Redesigning a minibinder against the endoribonuclease YbeY

The target is YbeY, a bacterial endoribonuclease.

Target sequence: MTSIEIFNQYPQESIDIKPLRSLIDRVLKTEKWNFHINLIIVGDSEICRLNRLFLSTDDVTDVIAFSSGDDDPPGGEIYLSLDQAKIQAEEASESLLKAASRLTVHGILHLGGWDDVTDSDRDRMLKHGEVYLSGMR
Starting binder sequence: RKLKKSELRKIVRKVLSEMLSDYIEKRREAGGGDDEDIQVKNPEDVPLYTREDFIELLRKEFKKKSGDEVDEEDIEEAKELIKEFIKR

The predicted pose of the binder on its target:
Amino acid sequence: MTSIEIFNQYPQESIDIKPLRSLIDRVLKTEKWNFHINLIIVGDSEICRLNRLFLSTDDVTDVIAFSSGDDDPPGGEIYLSLDQAKIQAEEASESLLKAASRLTVHGILHLGGWDDVTDSDRDRMLKHGEVYLSGMR
Amino acid sequence: RKLKKSELRKIVRKVLSEMLSDYIEKRREAGGGDDEDIQVKNPEDVPLYTREDFIELLRKEFKKKSGDEVDEEDIEEAKELIKEFIKR
């Protein structure tokens, strides 16, 4: 059973989350994954806090995916830093929505078992994710 | 008492899942929007677990499985095992 919940906890700016919900739904249907997905939109502060809490690092990352493991149904939580999405959108000359969508897809692919340990794995994963972003501005 | 790796893995997943579920539930309670798309109005009401809280939750679960004494090597191994459930 698929379920999608989106929580916007970004204090300074609201992103339109309906396109993100549609995107998640499309990815899950195309990949044939019956997942529970919670997408939590936060800033760098919360991402850093989670890294310190669970991984003992001060790194700031753009997305963290927490897998539910072997639970039924599988899936998990995706925390997305909108601060990082804004930086990436500017660097790529693209909309904030497209940058956030890229990070969301990356998180979903991780929950689906994709891995980016090697450079080759990372390239394949990024290319696969870009298919879902086709036509976005 | 030392726990098997499979038991450690199960404990780590249980603790992680409970913490994350509590975060989600508290965010739902702090929101004011539609059920599926929640704007978090009161983020200060979302619990902020510390690393000490995480370690203490692990210790509680280890005590349930191994008795009264918690092996510090199991705690250190659990910190590495949690990375299996977290991707960036």

No binding was measured for this report; the structures and the effects described are all computed predictions.

1. Round 1 tested R13P+D37S+F85V in the starting binder, which served as the first baseline. R13, in helix 1, formed a salt bridge with the target's D70. D37, in strand 2, paired with the target's R21 and touched I17. F85, near the end of helix 3, packed against the target's G69 and made a backbone hydrogen bond with S67. The triple mutant is predicted to destabilize the complex severely, and the baseline was kept. The model gave no reliable placement of the mutant on the target, so its new contacts cannot be read. Proline disrupts helices, which makes R13P a plausible contributor, but the three mutations were not separated.

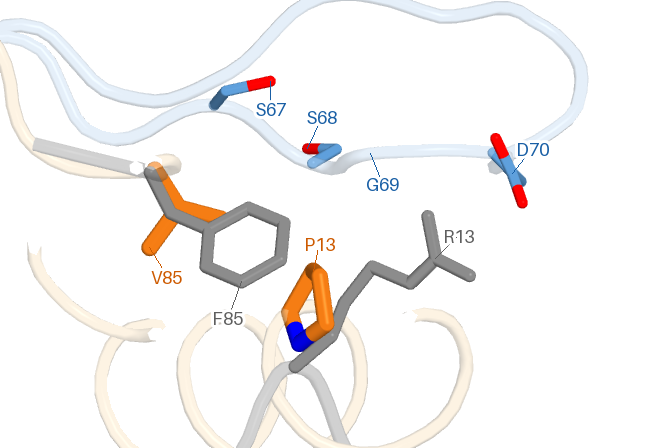
Close-up of R13P and F85V, with the old side chains in gray, the new ones in orange and the target's S67, S68, G69 and D70 in blue. Each close-up shows one of several predicted models, with close polar atoms joined by dashes; the text counts only contacts that most of the models share.

2. Round 2 tested R51K. R51 sits in helix 2, where its side chain hydrogen-bonded to the backbone of the target's L53 and also to S56. The swap keeps the positive charge but changes the group that carries it. Predicted binding was weaker, and the baseline stayed in place. K51 held on to S56 but lost the bond to the L53 backbone. Lysine has fewer hydrogen-bond donors than arginine, which probably makes it harder to serve both partners at once. Some contacts in strand 2 and the loop before it also disappeared.

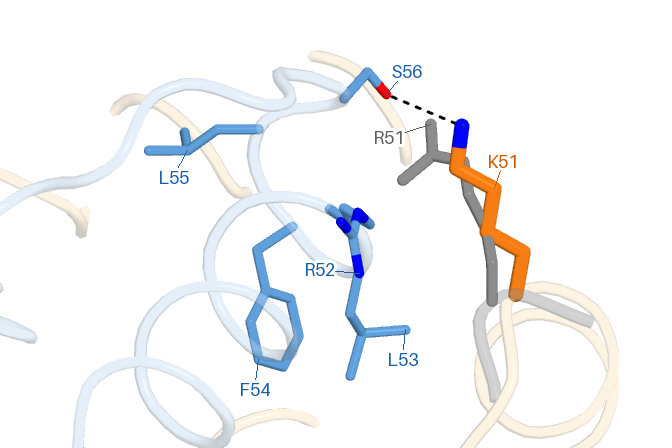
Close-up of R51K, with the target's R52, L53, F54, L55 and S56.

3. Round 3 tested F54W+I86V+R88N. The binder's F54, in helix 2, stacked against the target's own F54. I86, in the C-terminal loop, packed on the target's F54, L55 and F66. R88, the last residue, paired with the target's D59, hydrogen-bonded to N51, touched L55, T61 and I64, and made a backbone hydrogen bond to H110. The calculation showed no real preference between mutant and baseline, so the baseline was unchanged. W54 and V86 preserved their predecessors' contacts. N88 kept N51, L55 and I64 but gave up D59, T61 and H110. Asparagine is uncharged, so the salt bridge had to go; extra contacts from the binder's R51 may have offset that loss.

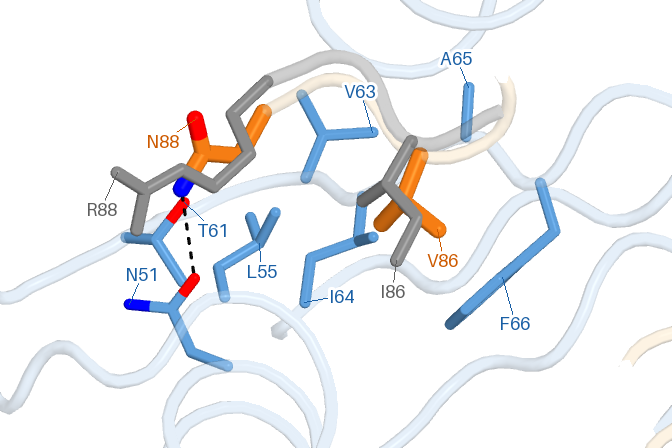
Close-up of R88N and I86V, with the target's N51, L55, T61, V63, I64, A65 and F66.

4. Round 4 tested I38Y+L48K. I38, in strand 2, made backbone hydrogen bonds with the target's I6 and N8 while its side chain packed on F7. L48, in a loop, rested against the target's R49. The double mutant is predicted to stabilize the complex and became the new baseline. Y38 kept the backbone pairing and the F7 contact, and added a hydrogen bond to the target's E5. K48 still touched R49, although the two carry like charges. Tyrosine's hydroxyl gives E5 a polar partner that isoleucine could not, a likely source of the gain, but the pair was tested only together.

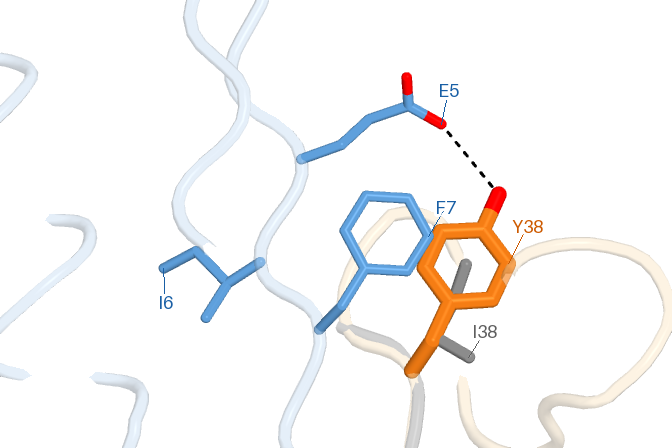
Close-up of I38Y, with the target's E5, I6 and F7.

5. Round 5 tested D37Y on the new baseline. D37, in strand 2, still formed its salt bridge with the target's R21 and packed on I17. The mutation trades a small acid for a large aromatic residue. It was neither favored nor disfavored by the calculation, and the baseline stood. Y37 lost the salt bridge but packed on the target's I6, N8 and I17. The broader contact of the aromatic side chain may roughly compensate for the missing charge pair.

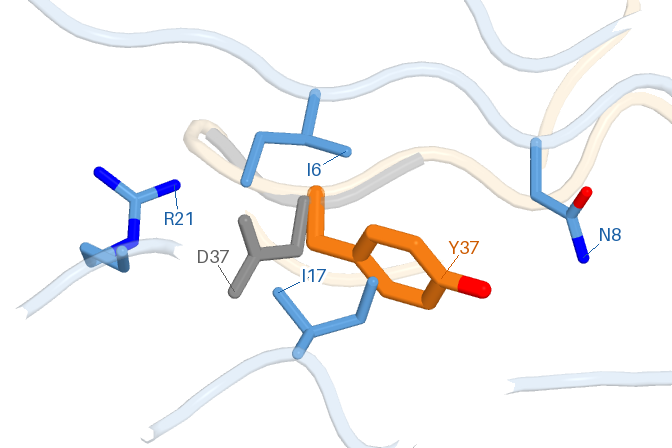
Close-up of D37Y, with the target's I6, N8, I17 and R21.

6. Round 6 tested K48W+I82W. K48 lay in its loop against the target's R49, and I82, in helix 3, packed on the target's F54. Both mutations install the largest natural side chain. The combination was strongly disfavored by the calculation, leaving the baseline as it was. W48 actually touched more of the target, reaching E46, R49 and L50, and W82 stayed on F54. Meanwhile helix 1 lost the contact of M19 with the target's L53 and the hydrogen bonds of Y23 to R49 and of R27 to Y79. The added bulk may have disturbed that packing, though which tryptophan matters more is unresolved.

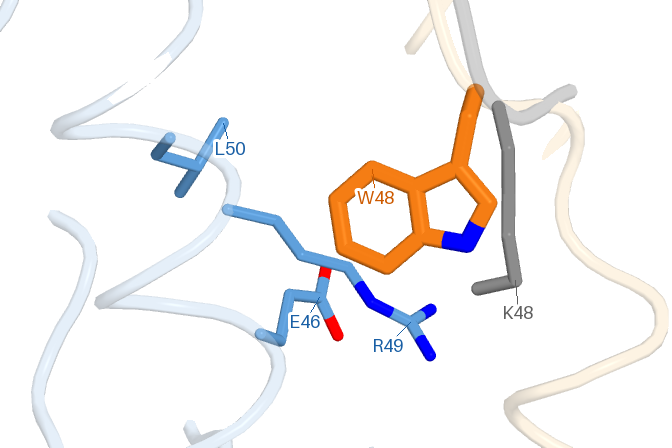
Close-up of K48W, with the target's E46, R49 and L50.

7. Round 7 tested Y38F+V40A+K48R. In strand 2, Y38 hydrogen-bonded to the target's E5, packed on E5 and F7, and paired through its backbone with I6 and N8. V40, two residues along, made a backbone hydrogen bond with N8 and packed on N8 and Q9. K48 touched R49. Predicted binding was weaker, and the baseline was retained. F38 kept F7 and the backbone bond with N8 but lost E5 and the bond with I6. A40 lost its packing on N8, and R48 made only marginal contact with R49. Phenylalanine has no hydroxyl to bond with E5, which probably contributed, but the effect belongs to all three mutations together.

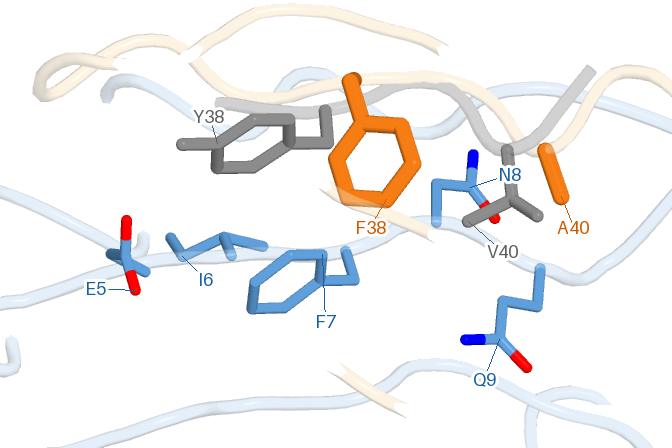
Close-up of Y38F and V40A, with the target's E5, I6, F7, N8 and Q9.

8. Round 8 tested Y49F, which removes a single hydroxyl. Y49, in a loop, made a backbone hydrogen bond to the target's R49 and packed its ring on L53. The mutation is predicted to destabilize the complex by a large margin, so the baseline did not change. The local contacts do not explain this: F49 kept the backbone bond and packed on L50, L53 and F54. Losses appeared elsewhere, including the salt bridge between the binder's R27 and the target's E46 and the hydrogen bond between Y38 and E5. Why so small a change should matter so much remains open.

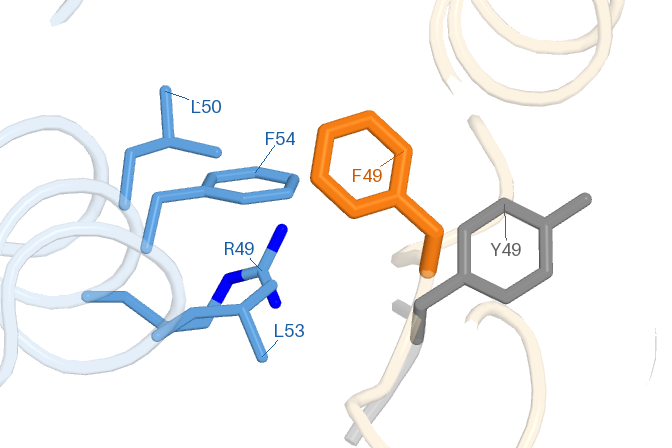
Close-up of Y49F, with the target's R49, L50, L53 and F54.

9. Round 9 tested R27M+E36D+V46L. R27, in helix 1, formed a salt bridge with the target's E46, hydrogen-bonded to Q9 and Y79, and packed on F7, I40 and Y79. E36, in the loop before strand 2, paired with R21, touched E5, and made backbone hydrogen bonds with I6 and R21. V46, in a loop, only grazed Q9. The triple mutant was favored by the calculation and became the new baseline. M27 packed on F7, Q9 and I40 without any polar bonds. D36 kept its backbone bonds but lost the salt bridge, and L46 changed little. A nonpolar side chain suits F7 and I40, which may outweigh the lost polar contacts, but no single mutation can be credited.

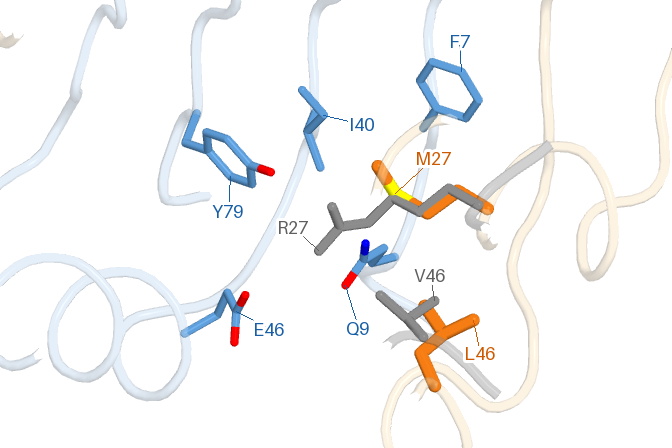
Close-up of R27M and V46L, with the target's F7, Q9, I40, E46 and Y79.

10. Round 10 tested R51I+F85Q+K87T. R51 hydrogen-bonded to the target's S56 and the backbone of L53, and packed on L53. F85 packed on G69 and made its backbone bond with S67. K87, in the C-terminal loop, made a backbone hydrogen bond with A65 and packed on H110. The combination is predicted to weaken binding, and the baseline held. I51 barely reached L53, Q85 lost G69 but kept S67, and T87 retained both contacts. Isoleucine's side chain cannot hydrogen-bond, so R51I is a reasonable suspect. The binder's R13 also lost contacts with S67, S68 and D71, and the three effects were not separated.

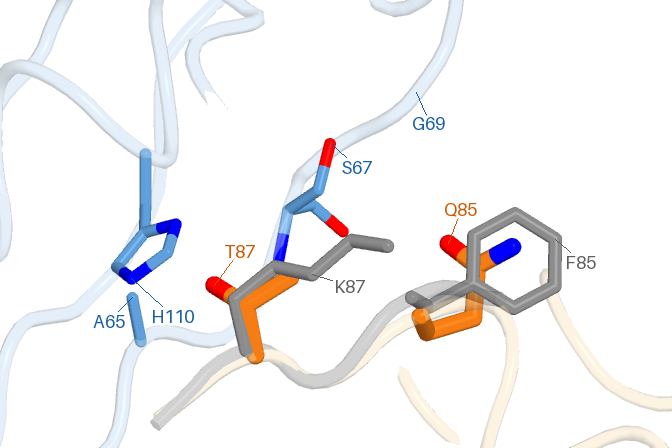
Close-up of K87T and F85Q, with the target's A65, S67, G69 and H110.

11. Round 11 tested Y23E. Y23, in helix 1, hydrogen-bonded to the target's Q9 and packed on Y79. The mutation replaces an aromatic ring with a negative charge. Predicted binding was stronger, and the mutant became the new baseline. E23 formed a salt bridge with the target's R49, although it also lay near the like-charged E46. Because this mutation was made alone, the gain is its own, and the opposite charge of R49 is the likeliest reason.

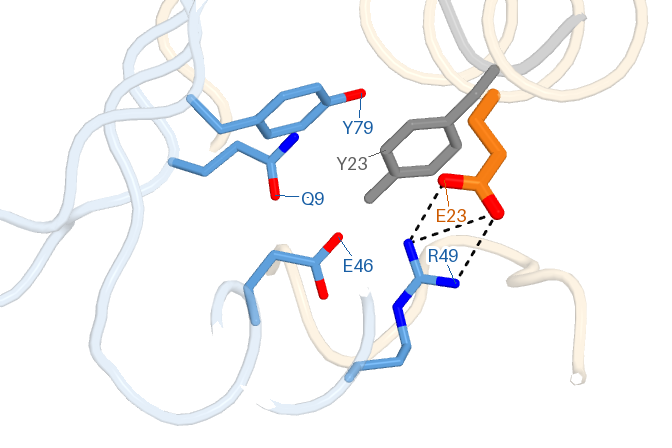
Close-up of Y23E, with the target's Q9, E46, R49 and Y79.

12. Round 12 tested S17K+D37Y. S17, in helix 1, had no lasting contact with the target, while D37 held its salt bridge with R21 and its packing on I17. The calculation put the double mutant level with the baseline, which was kept. K17 came only marginally close to the target's D71. Y37 packed on I6, N8 and I17 and hydrogen-bonded to N8, but the neighboring Q39 lost its own contacts with N8. That exchange of partners may be why nothing was gained overall.

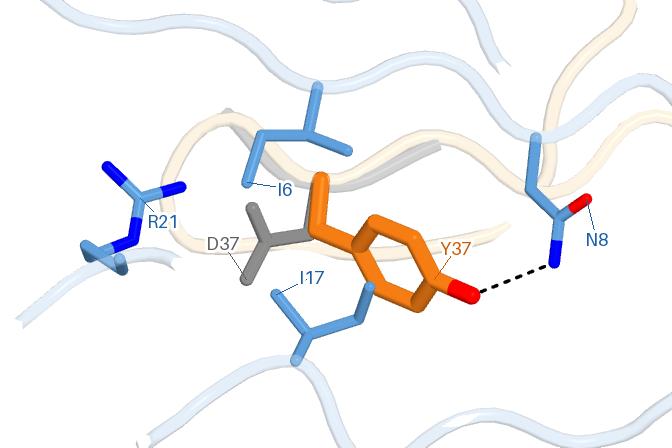
Close-up of D37Y, with the target's I6, N8, I17 and R21.

13. Round 13 tested D37Y alone, again replacing the partner of the target's R21 and I17. Predicted binding was essentially unchanged, and the baseline remained. Y37 made the same contacts as in the previous round, with I6, N8 and I17, and Q39 again lost its hydrogen bond to N8. Aromatic packing and charge pairing appear to be worth about the same here.

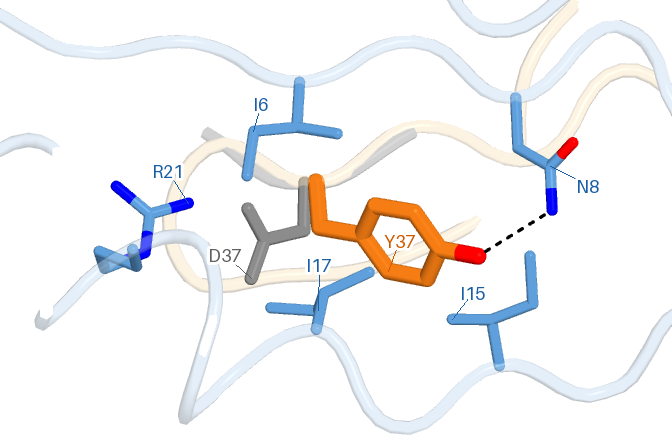
Close-up of D37Y, with the target's I6, N8, I15, I17 and R21.

14. Round 14 tested I86V alone. I86 packed on the target's F54, L55 and F66, and valine shortens it slightly. The mutation had no appreciable effect on predicted stability, so the baseline carried on. V86 kept L55 and F66 but lost F54. Both side chains are nonpolar, which probably explains why the site accepts either.

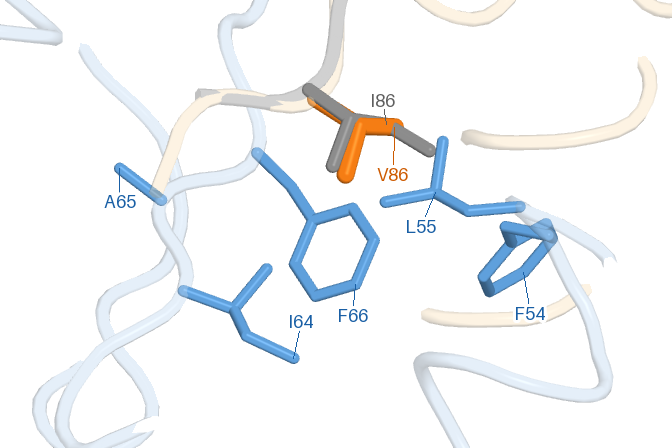
Close-up of I86V, with the target's F54, L55, I64, A65 and F66.

15. Round 15 tested S17K alone, at a helix 1 position without a steady target contact. The complex is predicted to be about as stable as before, and the baseline was not replaced. K17 found no lasting partner either, which fits the neutral result.

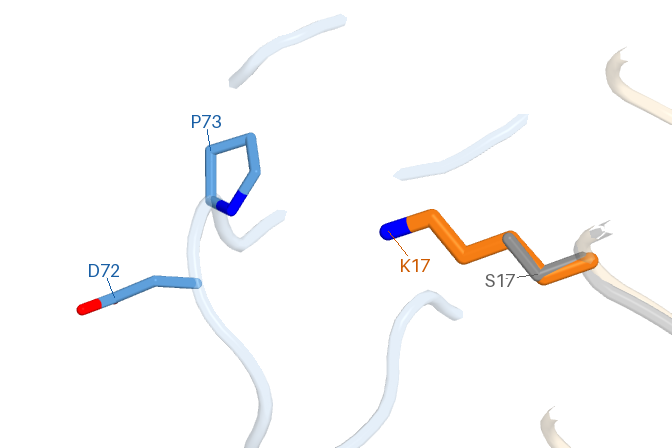
Close-up of S17K, with the target's D72 and P73.

16. Round 16 tested M27W. M27, in helix 1, packed on the target's F7, Q9 and I40. Tryptophan is also largely nonpolar, but much bulkier and more rigid. The mutation was disfavored by the calculation, and the baseline was kept. W27 still touched F7 and Q9 but lost I40, perhaps because its rigid ring system fits this surface less well than methionine's flexible chain.

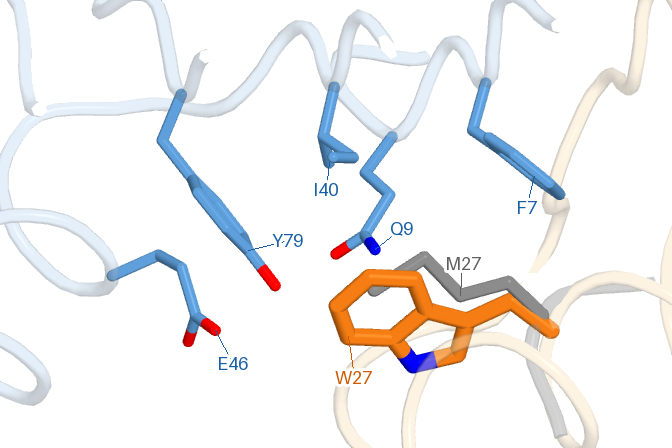
Close-up of M27W, with the target's F7, Q9, I40, E46 and Y79.

The best design overall was therefore the baseline set in round 11, which carries Y23E+R27M+E36D+I38Y+V46L+L48K. Its predicted binding is far stronger than that of the starting binder.

Final binder sequence: RKLKKSELRKIVRKVLSEMLSDEIEKMREAGGGDDDDYQVKNPEDLPKYTREDFIELLRKEFKKKSGDEVDEEDIEEAKELIKEFIKR

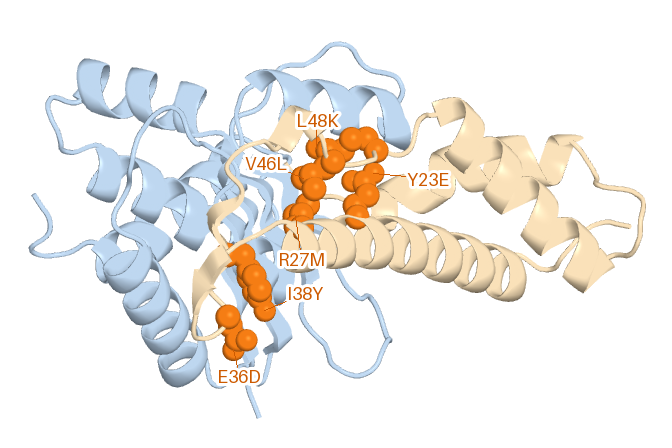
The whole final complex, with the target in pale blue, the binder in pale orange and the side chains that differ from the start shown as orange spheres.

What this target wants from a binder, as far as the predictions show, is a nonpolar core edged with well-placed polar groups. In the final model, L16, M19, L20 and I24 of helix 1, together with the binder's F54, I82 and I86, cover a greasy surface that includes the target's F7, L53, F54 and F66. Most of these positions were never tested alone, but position 86 accepted valine as readily as isoleucine. Position 27 favors a flexible nonpolar side chain: methionine arrived in a favorable combination, and tryptophan alone was worse.

Around that core, the predictions favor glutamate at position 23, facing the target's R49, the clearest single gain. They also favor arginine at position 51, where lysine alone was worse and isoleucine was part of a worse combination. Tyrosine at position 38 is supported by its bond to E5 and by two combined tests, though neither isolates it. Tyrosine at position 49 should be kept, even though the contacts do not say why. Lysine at position 48 is the best choice seen so far, but it was only ever changed alongside other residues.

Position 37 accepts aspartate or tyrosine, and position 17 has little influence. The predictions advise against giving up the hydrogen bonds of R51, and they urge caution with proline in helix 1 and with added tryptophan bulk at positions 48 and 82, where combined changes fared much worse.